The target is ribosome modulation factor from Alloalcanivorax.

Target sequence: MFEPTFEPTRDPFEKAYNRGCMWGMAGGGVGQCPYLDEALAEWWVQGWEAGAAAWRDRREPATSRDV

Starting nanobody (VHH) binder, numbered sequentially along the chain: EVQLVESGGGLVQPGGSLRLSCAASGRTFDIIFMAWYRQAPGKGRELVAGIFDDGLPLYADSVKGRFTISRDNAKNTLYLQMNSLRPEDTAVYYCAAAPESDGNFPGAILEDNGYWGQGTLVTVSS

Structure prediction before any mutation:
């Protein structure tokens, strides 16, 4: 049997980004970053910015964005 | 579809503790993110804590250090251990879960698009 080479994350920066995105999409604050490593934290913040933007876009009942 | 049932709320004195549970049933496979929200009287619903599928927790600043979120994947149950409770923690607490995700998690947690329990009341008062 091929033993899975899967680790909890194959790319820790991609994982950090995705987690930031999920937290931001849930309405969570950027100040809740779980990473002490500055490089991972930077990726987490970028993900959070994307998720928070998506969360705000879903909350707008009428939008001037597409006019 | 997923059903969520919260329990464990009640009346507690300031400084006390409560443990909330959220039992998930139905099509619960591979829920990547679950969360607790709360709504205090006269206020909007706010995110309290979230937990990822590998158990990584995140907390709002107002509860960090006092509340602990956890999940038991074998029982499909989400927990919130609330310690050092304050009157400001008085609220209806809601469990939320995304439907099966294509990477669009917050849409499913939002009031109109996610799975939500009916809430459990926590009152912190002398």
């Amino acid at each position: 049997m091929f033993e899975p080479t899967f680790e909890p994350t194959r790319d820790p920066f991609e994982k950090a980004y995705n987690r930031g995105c999920m937290w931001g999409m849930a309405g969570g604050g950027v100040g809740q970053c779980p990473y002490l490593d500055e490089a991972l934290a930077e990726w987490w913040v970028q993900g959070w910015e994307a998720g928070a933007a998506a969360w705000r876009d879903r909350r707008e009942p009428a939008t001037s964005r597409d006019v | 579809e997923v059903q969520l049932v919260e329990s464990g709320g009640g009346l507690v004195q300031p400084g006390g503790s409560l443990r909330l549970s959220c039992a998930a049933s139905g099509r619960t496979f591979d829920i990547i993110f679950m969360a607790w929200y709360r709504q205090a009287p006269g206020k909007g619903r706010e995110l309290v804590a979230g937990i990822f599928d590998d158990g990584l927790p995140l907390y709002a600043d107002s509860v960090k250090g006092r509340f602990t979120i956890s999940r038991d994947n074998a029982k499909n149950t989400l927990y919130l251990q609330m310690n050092s409770l304050r009157p400001e923690d008085t609220a209806v607490y809601y469990c939320a879960a995304a439907p099966e995700s294509d990477g669009n998690f917050p849409g499913a947690i939002l009031e109109d698009n996610g799975y939500w329990g009916q809430g459990t009341l926590v009152t912190v008062s002398s």

All structures and binding effects here are computational predictions, not experimental measurements.

## Design 1: N104I

Q: Is predicted binding lost with N104I, in the binder's CDR3?

A: No, it is preserved. N104 has no consistent partner on the target, whereas isoleucine lies against target E14, Y17 and N18. The added contact brings no clear advantage, so the starting design remains the running best.

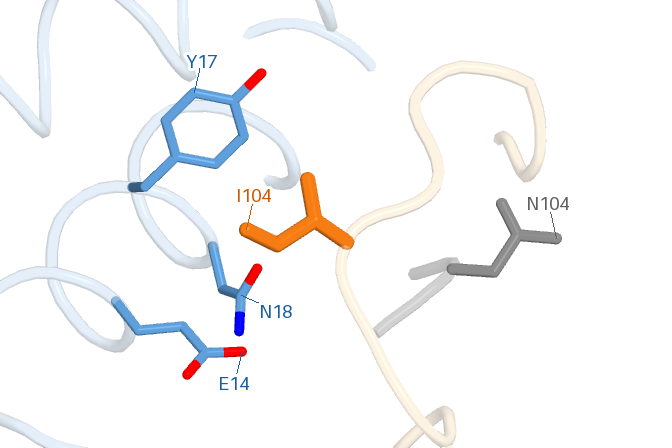
N104I beside target E14, Y17 and N18, with the old binder overlaid on the new pose, the old side chain gray, the new one orange and target residues blue. Each close-up shows one of several predicted models, with close polar atoms joined by dashes; the discussion ignores those that don't recur across predictions.

## Design 2: L110V

Q: Would the CDR3 variant L110V be preferred over the running best for engaging the target?

A: Yes, it is predicted to bind better. Leucine makes no lasting contact here, while valine rests against target R58. The shorter side chain may let the loop settle closer to the target helix. L110V is carried forward.

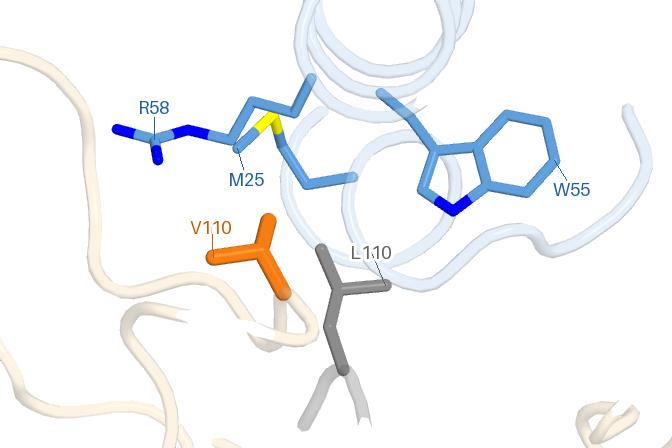
L110V with target M25, W55 and R58.

## Design 3: D102L

Q: Is D102L, also in CDR3, worth pursuing for binding?

A: Yes, modelled binding improves. An aspartate with no regular partner becomes a leucine that meets target M25, a plausible match of two nonpolar side chains. The binder also shifts, bringing its A98 against target M22 and its I109 against target A54 and W55, so the benefit may extend beyond the edited site. D102L joins L110V in the running best.

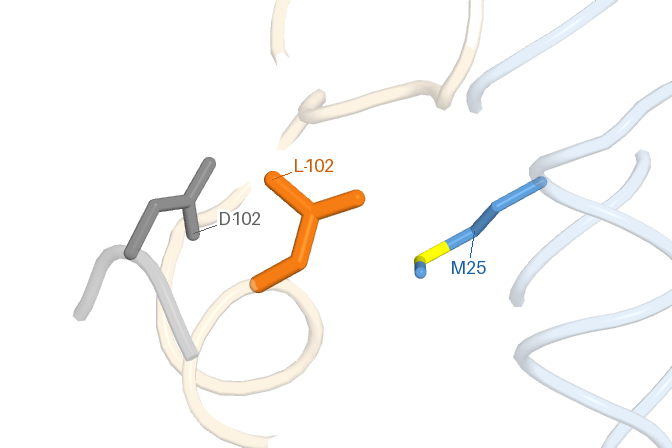
D102L with target M25.

## Design 4: I109L

Q: Is predicted binding lower or higher after I109L in CDR3?

A: Lower. Isoleucine touches target M25, A54, W55 and R58, and leucine keeps all of these except M25. The two side chains are equal in size and both hydrophobic, which suggests that the position of the branch matters for spanning this patch. I109 stays.

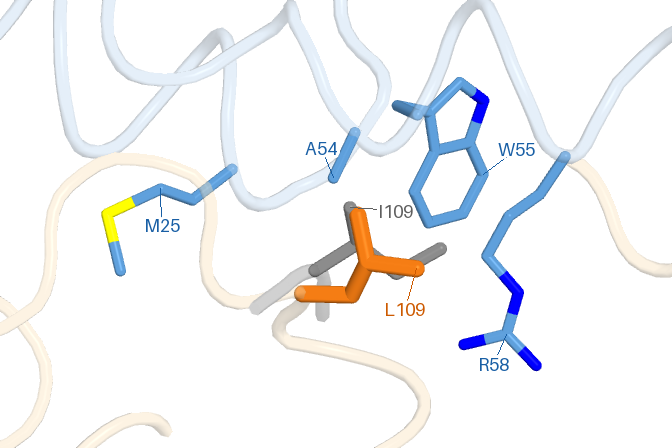
I109L among target M25, A54, W55 and R58.

## Design 5: D112T

Q: Is binding lost with the CDR3 edit D112T?

A: Yes, predicted binding declines sharply. D112 forms a salt bridge with target R58, while neutral threonine finds no stable contact. The binder moves, its A98 leaving target M22 and its I109 leaving target M25 and W55. The charge pair probably helps hold CDR3 in place, and D112 is retained.

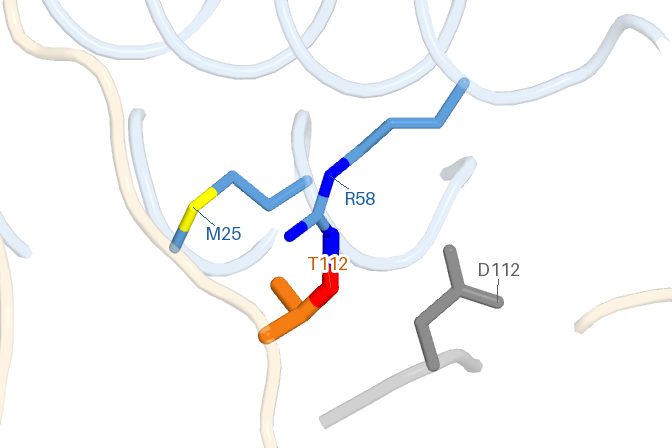
D112T with target M25 and R58, the old binder overlaid on the new pose.

## Design 6: D54L

Q: Would D54L, in CDR2, be preferred over the running best?

A: No, the running best is predicted to bind far better. D54 makes salt bridges with target K15 and R19, which leucine only grazes. These positive residues lie a helical turn apart, where a single carboxylate can pair with both and a hydrocarbon offers no matching charge.

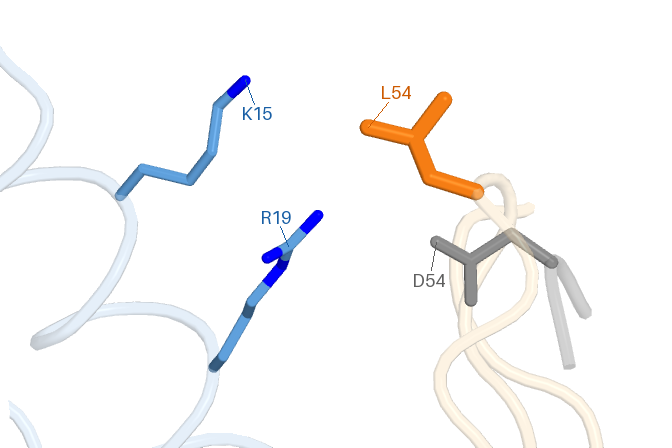
D54L with target K15 and R19.

## Design 7: L58Q

Q: Is the CDR2 variant L58Q worth pursuing for binding?

A: No, it is expected to bind worse. Leucine sits against target W23, Q32 and P34. Glutamine still meets W23 and P34 and hydrogen-bonds to the Q32 backbone. Elsewhere, binder D53 gains a salt bridge with target R19, and the backbone of binder G107 gains a hydrogen bond to target R58. These additions apparently do not repay the cost of placing a polar amide against nonpolar rings, and L58 stays.

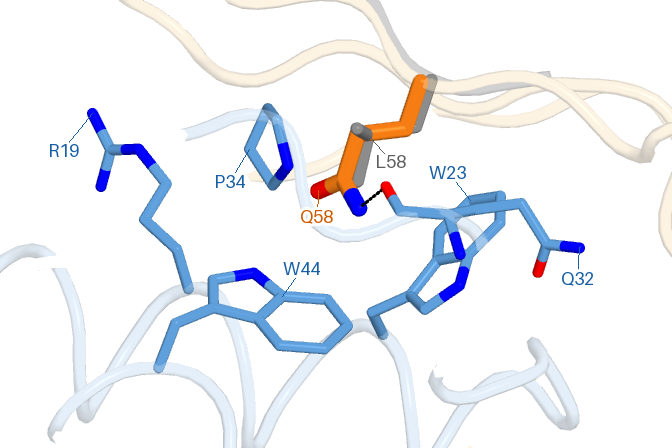
L58Q with target R19, W23, Q32, P34 and W44.

## Design 8: G50H

Q: Is computed binding lower or higher after G50H in CDR2?

A: Much lower. Glycine lies just within reach of target W23. With histidine, the binder cannot be placed reliably, so its new contacts are unknown. A likely explanation is that a ring has no room beside the tryptophan. G50 is kept.

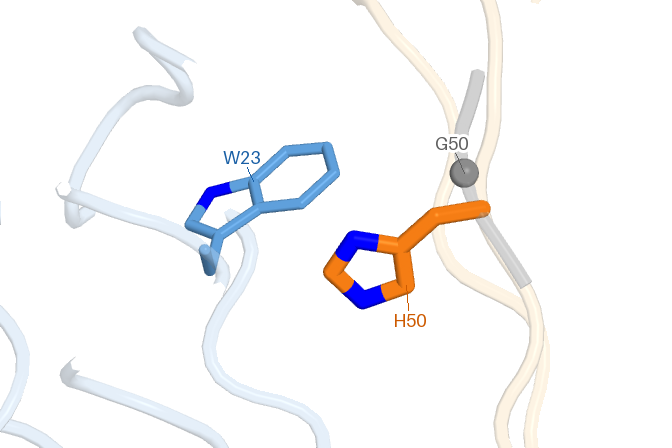
G50H with target W23.

## Design 9: F52Q

Q: Is binding lost with F52Q in CDR2?

A: Yes, modelled binding falls steeply. Phenylalanine covers target R19 and M22. Glutamine stays against R19 and hydrogen-bonds to its backbone but gives up M22, and binder D61 loses its hydrogen bond to target Q32. As at binder position 58, a new hydrogen bond seems a poor exchange for hydrophobic surface, so F52 remains.

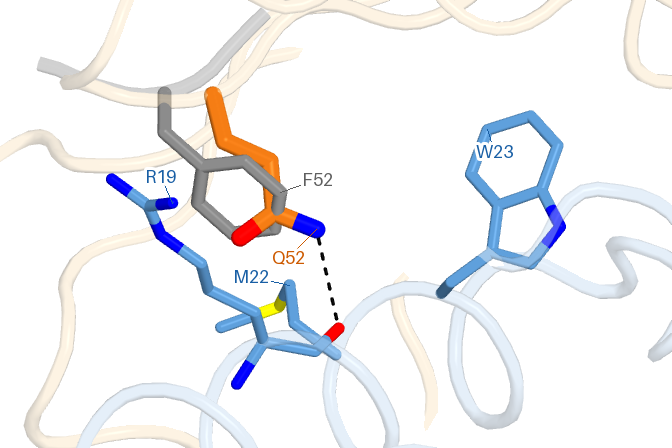
F52Q with target R19, M22 and W23.

## Design 10: L102Y

Q: Would the CDR3 variant L102Y be preferred over the running best for engaging the target?

A: No, the running best has far stronger predicted binding. Tyrosine loses leucine's contact with target M25 and only brushes M22. Binder A98 also parts from target M22, and binder I109 from target M25 and A54. Since leucine outdoes both aspartate and tyrosine, this site appears to suit a medium-sized aliphatic side chain.

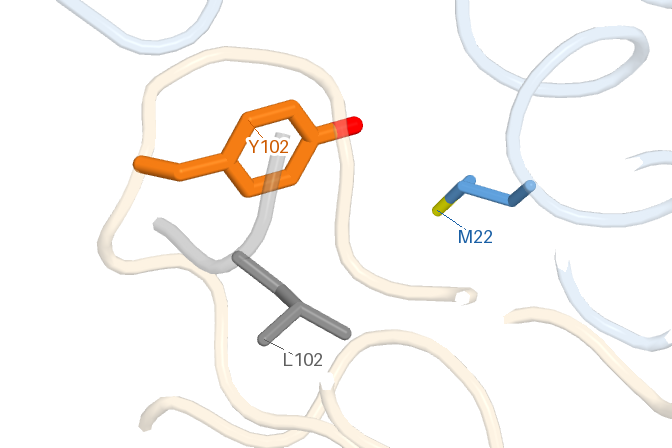
L102Y with target M22, the old binder overlaid on the new pose.

## Design 11: P99F

Q: Is P99F, in CDR3, worth pursuing for binding?

A: No, it is predicted to bind worse. Proline has only marginal contact with target M22, and phenylalanine has no dependable partner. The pose changes, separating binder A98 from target M22 and binder I109 from target M25 and A54. Proline, which is kept, may contribute by restricting the shape of the loop.

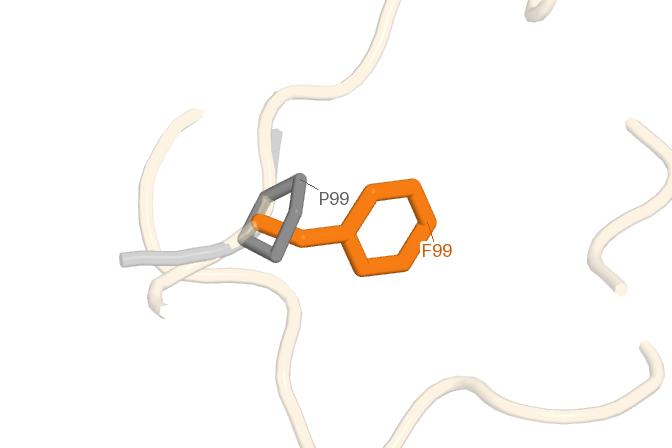
P99F, with no target residue close enough to be drawn.

## Design 12: F33Y

Q: Is predicted binding lower or higher after F33Y in CDR1?

A: Far lower. Phenylalanine nestles among target M22, W23 and A26, while the tyrosine variant gives no trustworthy pose to inspect. The only addition is a hydroxyl, which may lack either space or a hydrogen-bond partner in this nonpolar patch. F33 stays.

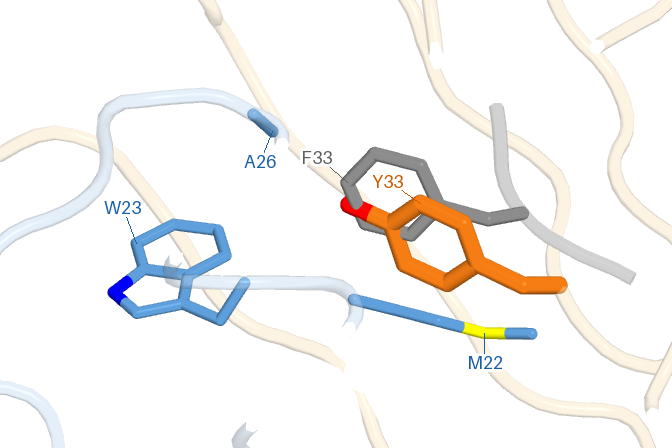
F33Y with target M22, W23 and A26.

## Design 13: G103L

Q: Is binding lost with the CDR3 edit G103L?

A: No, the prediction is a gain. Glycine only skims target M25, whereas leucine lies along target N18, C21 and M22, probably covering helix surface that glycine leaves open. The backbone of binder G107 also gains a hydrogen bond to target R58, although binder I109 loses touch with target M25. G103L is carried forward with D102L and L110V.

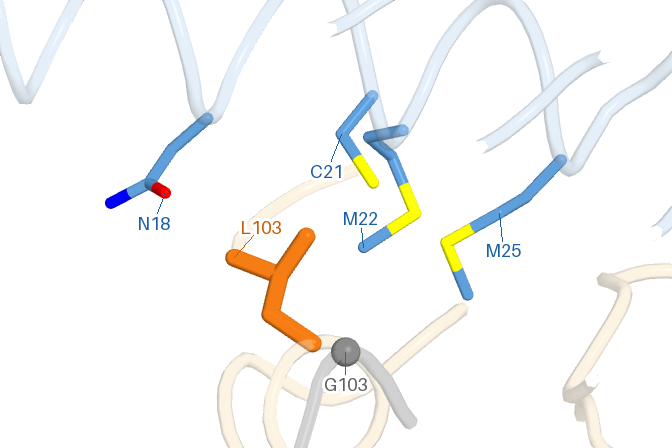
G103L with target N18, C21, M22 and M25.

## Design 14: L102I

Q: Would L102I, in CDR3, be preferred over the running best?

A: No, neither is predicted to bind better. Isoleucine keeps leucine's contact with target M25 and also reaches M22. The tie fits the idea that this position needs a medium-sized aliphatic group, with branching less important than at binder position 109. The running best keeps L102.

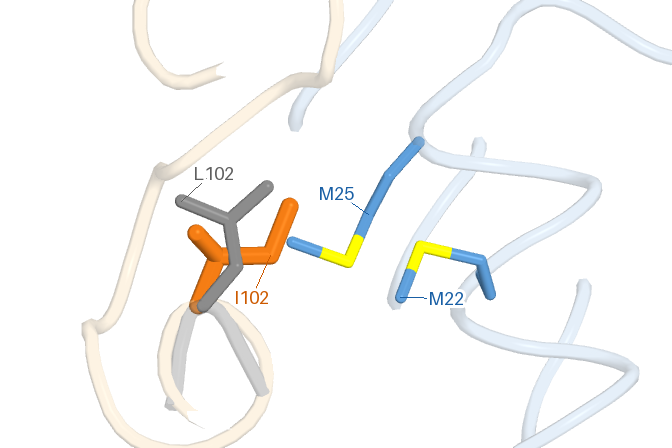
L102I with target M22 and M25.

## Design 15: L103W

Q: Is the CDR3 variant L103W worth pursuing for binding?

A: No, its computed binding is weaker. Tryptophan retains leucine's contacts with target N18 and M22 but misses C21. Leucine outperforms both glycine and tryptophan here, suggesting a space worth filling that fits a broad, rigid ring poorly. L103 stays.

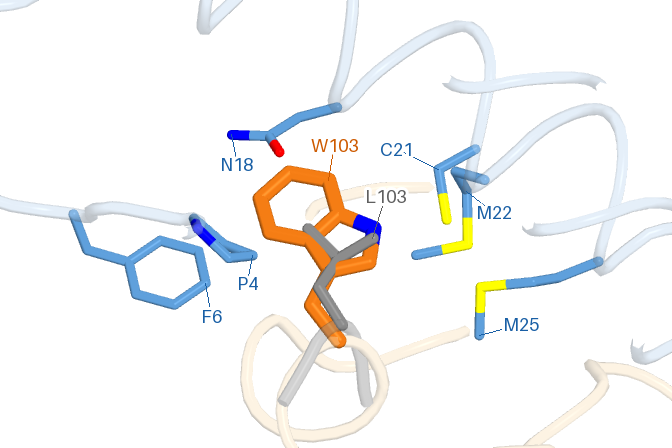
L103W with target P4, F6, N18, C21, M22 and M25.

## Design 16: Y59R

Q: Is modelled binding lower or higher after Y59R in CDR2?

A: Lower. Tyrosine and arginine both make only glancing contact with target W23 and Q32, so the contacts do not explain the decline. Y59 is retained.

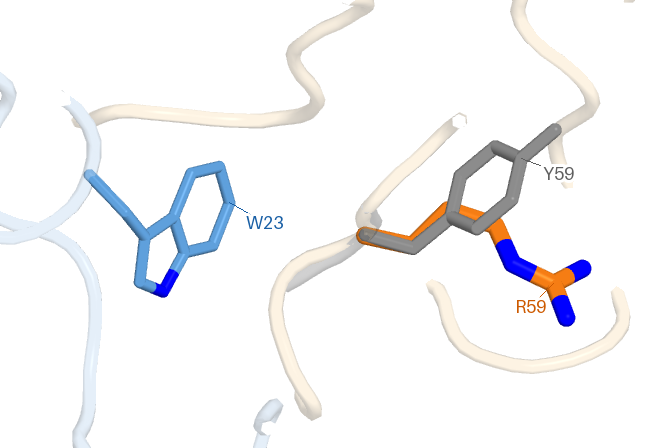
Y59R with target W23.

## The overall best

The best design is D102L+G103L+L110V, from design 13. Its predicted binding is far better than that of the starting design, and its interface is modelled with moderate confidence.

Final sequence: EVQLVESGGGLVQPGGSLRLSCAASGRTFDIIFMAWYRQAPGKGRELVAGIFDDGLPLYADSVKGRFTISRDNAKNTLYLQMNSLRPEDTAVYYCAAAPESLLNFPGAIVEDNGYWGQGTLVTVSS

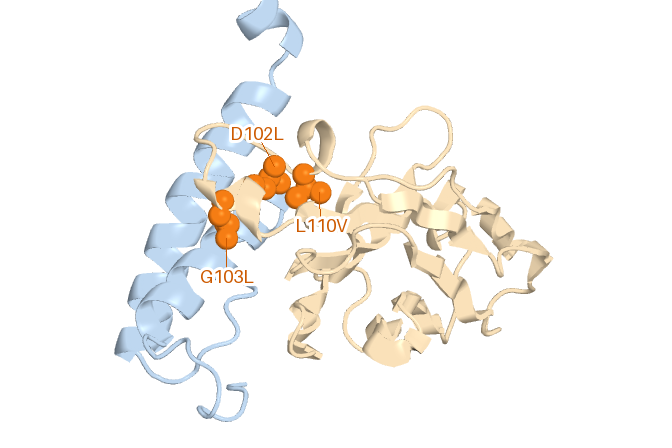
The whole final complex, with the target pale blue, the binder pale orange and the side chains of D102L+G103L+L110V as orange spheres.

## What this target wants from a binder

The predictions favor hydrophobic cover for the target helix bearing M22, W23, M25 and A26. Binder F33 and F52 supply aromatic rings, supported by I32, L47 and A98, while binder L56 and L58 extend the cover to target P34. In CDR3, the preferred side chains are aliphatic and moderate in size: leucine or isoleucine at 102, leucine at 103, isoleucine at 109 and valine at 110. In the final model, binder I109 lies against target A54, W55 and R58. Binder V110 rests on target M25 and A26 and shares a backbone-to-backbone hydrogen bond with M25.

Around this core, the predictions favor negative charges opposite the target's positive ones, with binder D54 facing target K15 and R19 and binder D112 facing target R58. Hydrogen bonds also link binder Y37 to the target A26 backbone, binder D61 to target Q32, and the binder G107 backbone to target R58.

In the binder, they argue against removing the charge at 54 or 112, adding polar groups at 33, 52 or 58, and placing bulky rings at 50, 99, 102 or 103. They also favor keeping G50, Y59 and P99, a reminder that a residue can matter even when it hardly meets the target.